# Editing an antibody against a Mycobacteriales YCII-related protein

An arginine projects from a helix of the target, a YCII-related domain-containing protein from Mycobacteriales, into a site otherwise rich in aspartates and small nonpolar side chains. An antibody Fv was modelled against this site and edited one residue at a time. All structures and outcomes here are computed, so they are plausible predictions that no measurement has checked.

Target sequence: MALFAVEYTYSDATASARDEHRPKHRAWLGDLVEQGTVRATGPWTDGSGALILVDVADEAAARELMAQDPFAQRDLVDAVRITGWNPVMGVFNS

Starting Fv: VH: QVQLVQSGAEVKKPGSSVKVSCKASGYTYDYYRMHWVRQAPGQGLEWMGIIRTFTKSPYYNQRFKGRVTITADESTSTAYMELSSLRSEDTAVYYCARNESKTNALQYWGQGTLVTVSS VL: DIVMTQTPLSLSVTPGQPASISCRSSQSVVTDNGVTLLHWYLQKPGQSPQLLIYKVSNRLSGVPDRFSGSGSGTDFTLKISRVEAEDVGVYYCMQNSQEPYTFGQGTKLEIK

Folding the sequences together gives this model.
Amino acid sequence: MALFAVEYTYSDATASARDEHRPKHRAWLGDLVEQGTVRATGPWTDGSGALILVDVADEAAARELMAQDPFAQRDLVDAVRITGWNPVMGVFNS
Amino acid sequence: QVQLVQSGAEVKKPGSSVKVSCKASGYTYDYYRMHWVRQAPGQGLEWMGIIRTFTKSPYYNQRFKGRVTITADESTSTAYMELSSLRSEDTAVYYCARNESKTNALQYWGQGTLVTVSS
Amino acid sequence: DIVMTQTPLSLSVTPGQPASISCRSSQSVVTDNGVTLLHWYLQKPGQSPQLLIYKVSNRLSGVPDRFSGSGSGTDFTLKISRVEAEDVGVYYCMQNSQEPYTFGQGTKLEIK
Repeated sequence: MALFAVEYTYSDATASARDEHRPKHRAWLGDLVEQGTVRATGPWTDGSGALILVDVADEAAARELMAQDPFAQRDLVDAVRITGWNPVMGVFNS
Repeated sequence: QVQLVQSGAEVKKPGSSVKVSCKASGYTYDYYRMHWVRQAPGQGLEWMGIIRTFTKSPYYNQRFKGRVTITADESTSTAYMELSSLRSEDTAVYYCARNESKTNALQYWGQGTLVTVSS
Repeated sequence: DIVMTQTPLSLSVTPGQPASISCRSSQSVVTDNGVTLLHWYLQKPGQSPQLLIYKVSNRLSGVPDRFSGSGSGTDFTLKISRVEAEDVGVYYCMQNSQEPYTFGQGTKLEIK
């Protein structure tokens, strides 16, 4: 399976709604981390978005998976970029 | 540079449908929101609806009473707006537009597509 | 729906003179976390609308500093300190704090 870097972009207009729905978002991500489907996840330090590393077959599979995110379902993600990458070195190169 | 390029002008009869395309290029994001706005001759701007290309989830302005369908094809970076049961008052220029996250506004606009409905 | 009401609907200005356009919303356009989603557009003759001012008072890059926006709550103003020939067109305010997004009726600016 390939790794994909999913980059979320947030708008400041949705900050309160994201706070309200963050428990469900994190619960959903937590289940995927336990399954090994999400390899790592976290927001940018300035709050402008997030990076989510997923282990799925292709970009379409990554999009389909991330479309189920409670944040995405509530229209709280302003834009998404999905990039395949090879973890040549480090903790993800298994 | 973000560009939104729309399909060409169309002439339609009352009761028929029209489907306008909008191809996006120069985008740094793979998935985004795309809006449709129309303008009747000599009139103001009217927001028709939105497609969220990440979830393929549309929202339609109720003024169109289920006559509008907005879709997207991410493989070609193209969004579509279809308006059915055309009336003469649907004669307008139809724009696609894309918001930008920093501004939260409709920052990028297509060139517009004139749809003329006449018997 | 939030109704956006512009005044005046038409404006004729001598070059070099100021212009002021008012926009009133029927409801607040402010989000729960204090972001005001009120924007200004110019549509020049024969062109697509172009964004001028976003979030009340922020000029988009490339917009001359003679354009300024102000306001809060439900009352907003676009000012042009010195009108020039290229400023001719129709100005719209727009809110996207809630769906459906709505525009004002437009204000036509002419030189004379």

HC and LC mark the antibody's heavy and light chains, and numbering is sequential along each chain. Each design was compared with the baseline, the best design up to that point.

## 1. HC Lys56→Arg

With HC Lys56→Arg in CDR-H2, the design was predicted to bind more tightly and became the baseline. Both side chains put a positive charge near target Arg63, but arginine also packed against it, and the backbone of HC Thr53 gained a hydrogen bond to it. The benefit may have come from a larger, flat-ended side chain settling the loop, more than from any specific pairing.

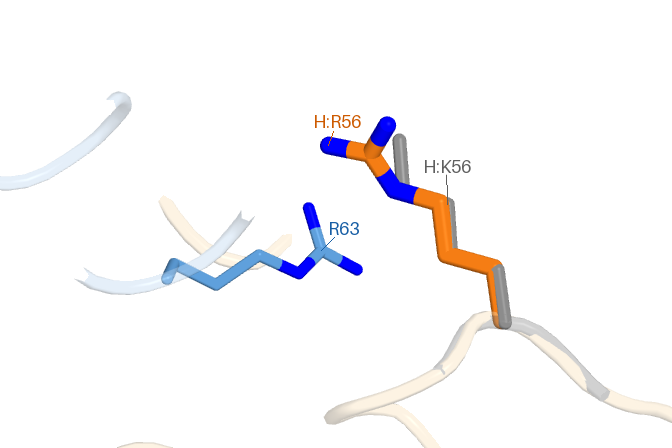
HC Lys56→Arg beside target Arg63, with the old side chain in gray, the new one in orange and the target in blue. Each close-up shows one of several predicted models, with close polar atoms joined by dashes; the text counts only contacts that most of the models share.

## 2. HC Tyr31→Phe

HC Tyr31→Phe in CDR-H1 left predicted binding about the same, so tyrosine stayed. Either ring lay against target Arg63, Val80 and Ile82, and the main-chain hydrogen bond with target Val80 persisted. The ring and backbone apparently did the work without needing the hydroxyl.

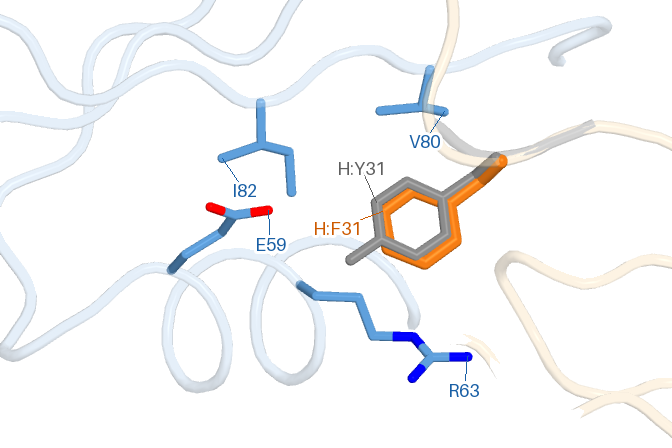
HC Tyr31→Phe with target Glu59, Arg63, Val80 and Ile82.

## 3. LC Asp32→Tyr

The design carrying LC Asp32→Tyr in CDR-L1 was predicted to bind far more weakly and was dropped. The aspartate had only grazed target Ser16, and the tyrosine design could not be placed reliably on the target. So slight a contact does not explain the loss, though a bulky ring may have disturbed the loop.

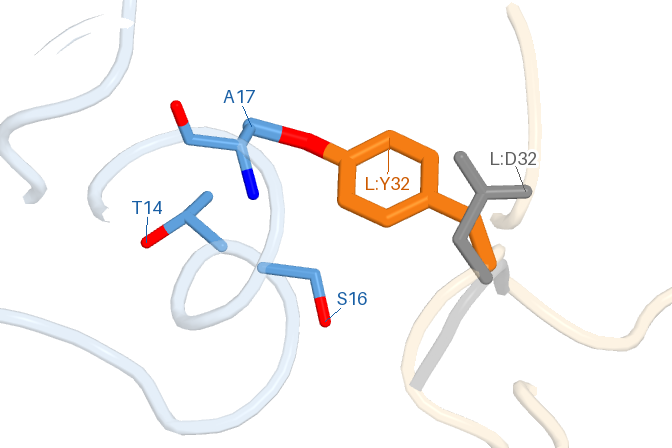
LC Asp32→Tyr with target Thr14, Ser16 and Ala17.

## 4. HC Ser101→Asn

HC Ser101→Asn in CDR-H3 made no clear difference to predicted binding and was not kept. Serine had touched target Asp78 and hydrogen-bonded to it. Asparagine lost that bond but rested against both Thr9 and Asp78 of the target, which suggests an even trade.

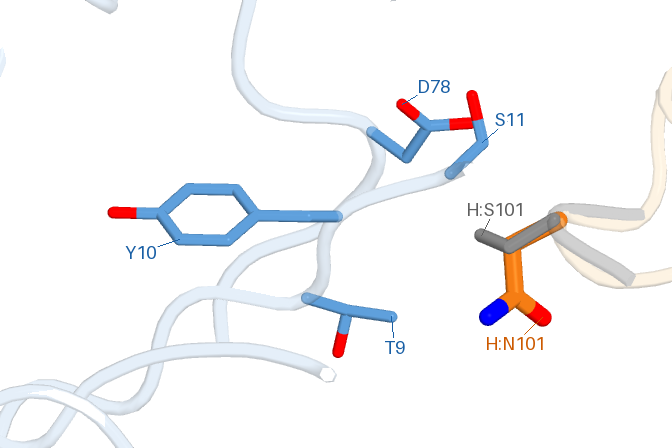
HC Ser101→Asn with target Thr9, Tyr10, Ser11 and Asp78.

## 5. LC Asn33→Lys

After LC Asn33→Lys in CDR-L1, the Fv was predicted to bind more weakly, and the baseline stood. Asparagine had hydrogen-bonded to the backbone of target Asp12 and touched target Ser16. Lysine instead lay along target Ala15 and Ser16 and formed a salt bridge with target Asp19, while HC Arg33 added packing against target Asp75. A charge pair at the end of a flexible side chain was probably poor compensation for the short backbone link.

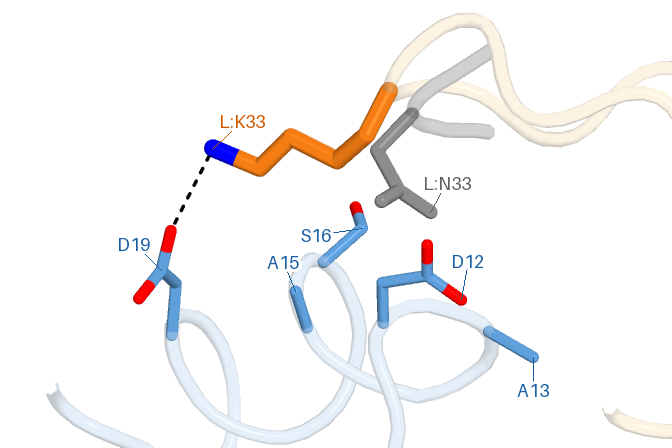
LC Asn33→Lys with target Asp12, Ala15, Ser16 and Asp19.

## 6. HC Phe54→Arg

HC Phe54→Arg in CDR-H2 gave a design predicted to bind much more weakly, and it was discarded. Phenylalanine had nestled among target Arg63, Met66, Ala67, Ala72 and Val80, with its backbone hydrogen-bonded to that arginine. The edited complex had no trustworthy arrangement from which to read contacts. A charged group presumably suited neither this largely nonpolar patch nor the positive charge beside it.

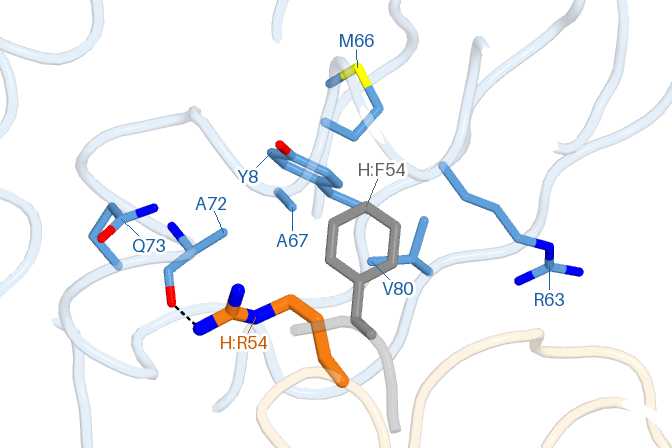
HC Phe54→Arg with target Arg63, Met66, Ala67, Ala72 and Val80.

## 7. HC Arg33→Lys

Tighter binding was predicted for HC Arg33→Lys in CDR-H1, and the edit joined the baseline. Lysine kept arginine's salt bridges to target Asp75 and Asp78, but gave up packing against the latter and hydrogen bonds to the backbone of target Asp75 and Val77. HC Asn99 gained a hydrogen bond to target Asp78. Positive charge seemed to be what counted, and a slimmer side chain may have supplied it with less crowding.

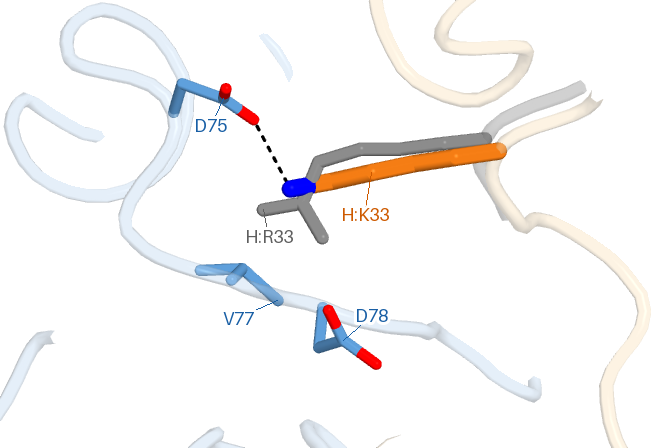
HC Arg33→Lys with target Asp75, Val77 and Asp78.

## 8. HC Asn104→Thr

With HC Asn104→Thr in CDR-H3, the design was predicted to bind about as tightly as the baseline, which kept asparagine. Both residues hydrogen-bonded to target Ser11, so a hydroxyl appeared to serve as well as an amide.

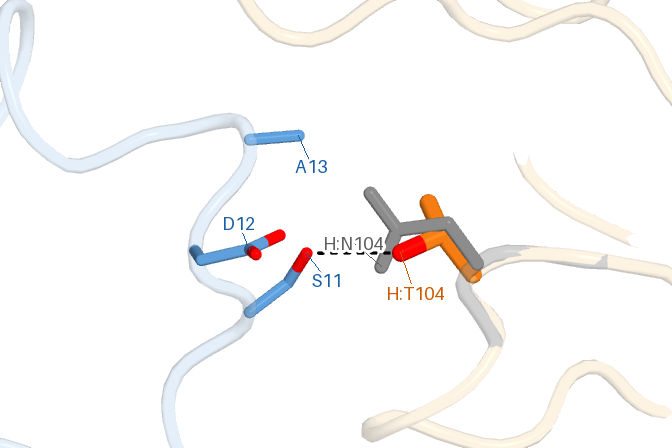
HC Asn104→Thr with target Ser11, Asp12 and Ala13.

## 9. HC Ser101→Pro

The HC Ser101→Pro design was predicted to bind more tightly and became the baseline. Proline traded serine's hydrogen bond to target Asp78 for packing across target Thr9 and Asp78. Elsewhere, HC Tyr29 lost contact with target Val80, HC Arg56 lost a salt bridge to target Glu64, and HC Asn99 lost its bond to target Asp78. Asparagine had touched the same residues as proline without benefit, so contacts alone do not explain the gain. Proline's ring may have held CDR-H3 in a favorable shape.

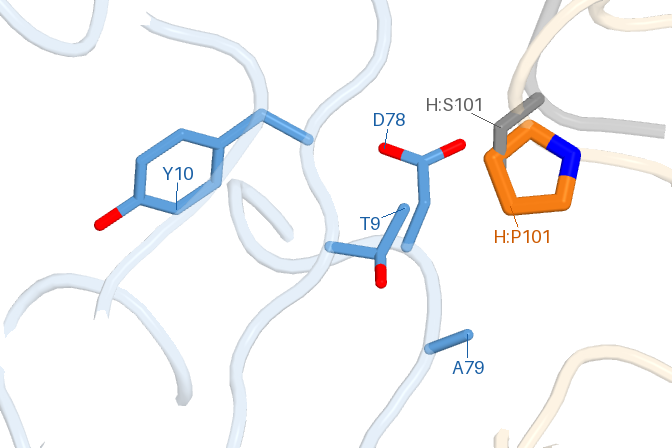
HC Ser101→Pro with target Thr9, Tyr10, Asp78 and Ala79.

## 10. HC Arg52→Tyr

Far weaker binding was predicted for HC Arg52→Tyr in CDR-H2, so arginine remained. Tyrosine still pressed against target Asp75 but could not replace arginine's salt bridge, and HC Lys33 lost its own bridge to that aspartate. LC Glu99 no longer sat near the same negative charge, but any relief was apparently small beside the lost charge pairing.

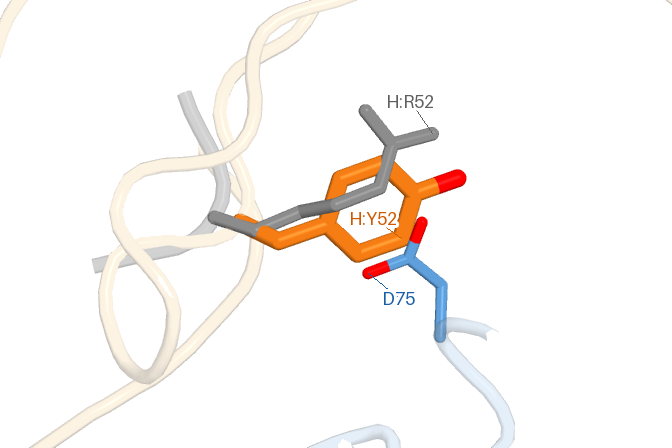
HC Arg52→Tyr with target Asp75.

## 11. HC Tyr31→Phe

Repeated on the updated baseline, HC Tyr31→Phe again left predicted binding essentially unchanged and was not adopted. This time tyrosine had a hydrogen bond to target Glu59, which phenylalanine lost while preserving the ring contacts and the main-chain bond to target Val80. The hydroxyl's bond seemed worth little, perhaps because water could replace it.

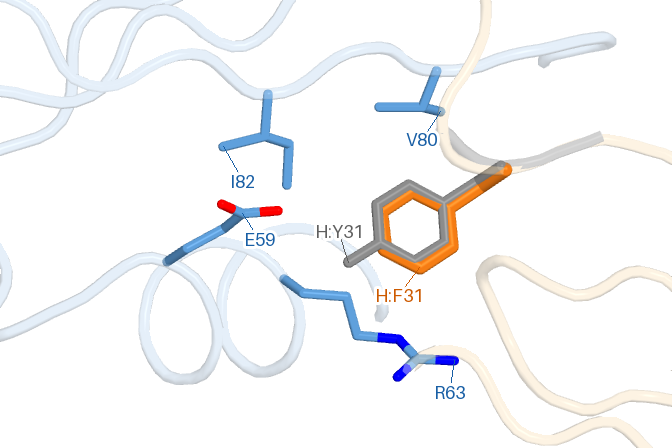
HC Tyr31→Phe with target Glu59, Arg63, Val80 and Ile82.

## 12. HC Pro101→Tyr

With HC Pro101→Tyr, the Fv was predicted to bind far more weakly, and proline stayed. Tyrosine touched target Thr9 and Asp78 just as proline had, and HC Asn104 regained a hydrogen bond to target Ser11, so the contacts offer no explanation. Since serine and asparagine had been tolerated, excess bulk probably added to the cost of losing proline's rigidity.

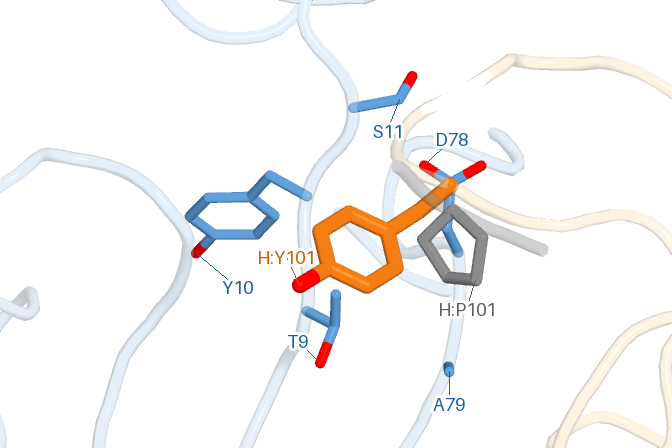
HC Pro101→Tyr with target Thr9, Tyr10, Ser11, Asp78 and Ala79.

## 13. HC Arg56→Tyr

HC Arg56→Tyr was predicted to be roughly neutral for binding, and the baseline kept arginine. Tyrosine made no lasting contact with the target, removing both the packing against target Arg63 and the repulsion from it. Those effects may have cancelled, or either large side chain may have supported the loop.

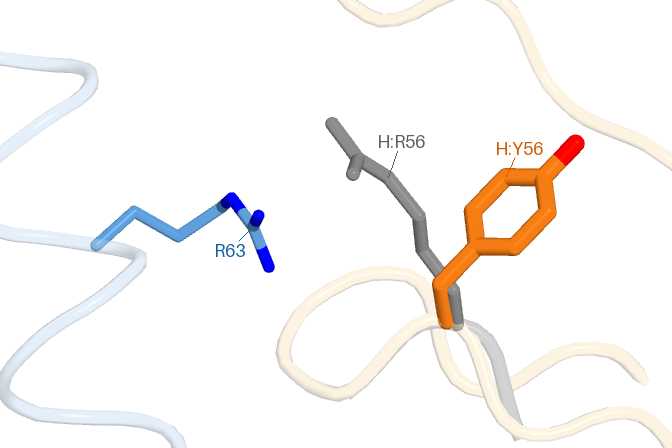
HC Arg56→Tyr with target Arg63.

## 14. HC Asn99→Gln

HC Asn99→Gln in CDR-H3 produced a design predicted to bind more tightly, and it was carried forward. Both amides merely brushed target Asp78. However, HC Asn104 recovered its hydrogen bond to target Ser11, and LC Glu99 was no longer close to the like charge of target Asp75. The extra methylene may therefore have acted indirectly, by adjusting how the loops sat.

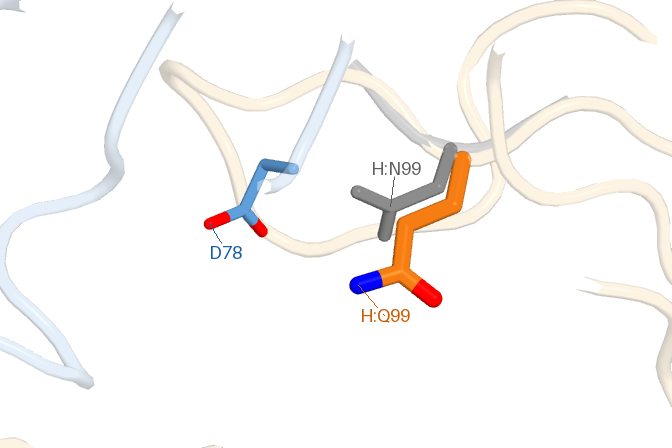
HC Asn99→Gln with target Asp78.

## 15. HC Tyr32→Phe

Predicted binding held steady with HC Tyr32→Phe in CDR-H1, and the edit was not kept. Each ring made only glancing contact with target Asp78, suggesting that the hydroxyl had little role at the interface.

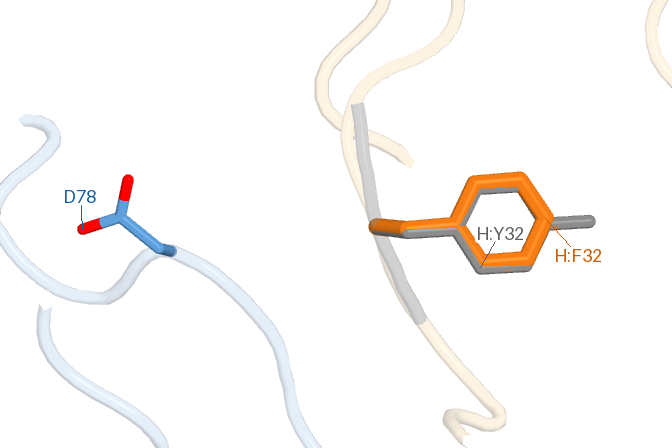
HC Tyr32→Phe with target Asp78.

## The resulting antibody

Design 14 was the best overall and was predicted to bind far more tightly than the starting Fv, with a confidently modelled interface. It combined HC Arg33→Lys, HC Lys56→Arg, HC Asn99→Gln and HC Ser101→Pro with an unchanged LC.

Final Fv: VH: QVQLVQSGAEVKKPGSSVKVSCKASGYTYDYYKMHWVRQAPGQGLEWMGIIRTFTRSPYYNQRFKGRVTITADESTSTAYMELSSLRSEDTAVYYCARQEPKTNALQYWGQGTLVTVSS VL: DIVMTQTPLSLSVTPGQPASISCRSSQSVVTDNGVTLLHWYLQKPGQSPQLLIYKVSNRLSGVPDRFSGSGSGTDFTLKISRVEAEDVGVYYCMQNSQEPYTFGQGTKLEIK

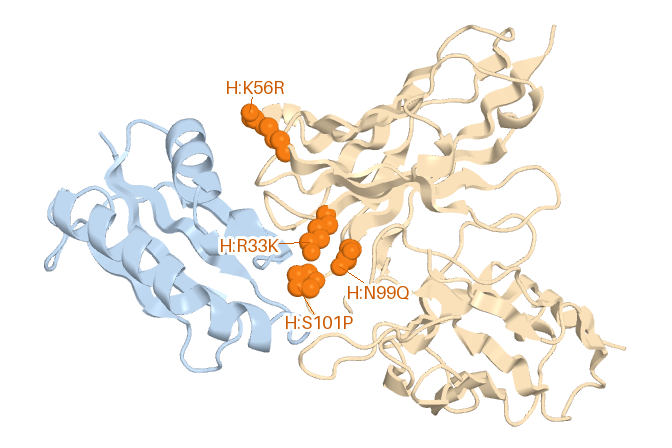
The whole final complex, with the target in pale blue, the antibody in pale orange and the side chains that differ from the start as orange spheres.

## What this target wants from a binder

The predictions favor positive charge facing target Asp75 and Asp78, supplied by arginine at HC 52 and by lysine in preference to arginine at HC 33. They also favor aromatic rings around target Arg63 and Val80: phenylalanine at HC 54, and either tyrosine or phenylalanine at HC 31. Beside these, the backbones of HC Asp30 and Tyr31 paired with the target strand at Val80.

In CDR-H3, the predictions favor proline at HC 101 and glutamine at HC 99, probably for loop shape, and accept asparagine or threonine at HC 104. At HC 56, arginine ranked above lysine, and tyrosine matched arginine. At LC 33, asparagine's link to the target backbone was preferred to lysine's salt bridge.

The changes to avoid, on these predictions, are removing the charge at HC 52, putting a charge in place of the ring at HC 54, and introducing a bulky tyrosine at HC 101 or LC 32.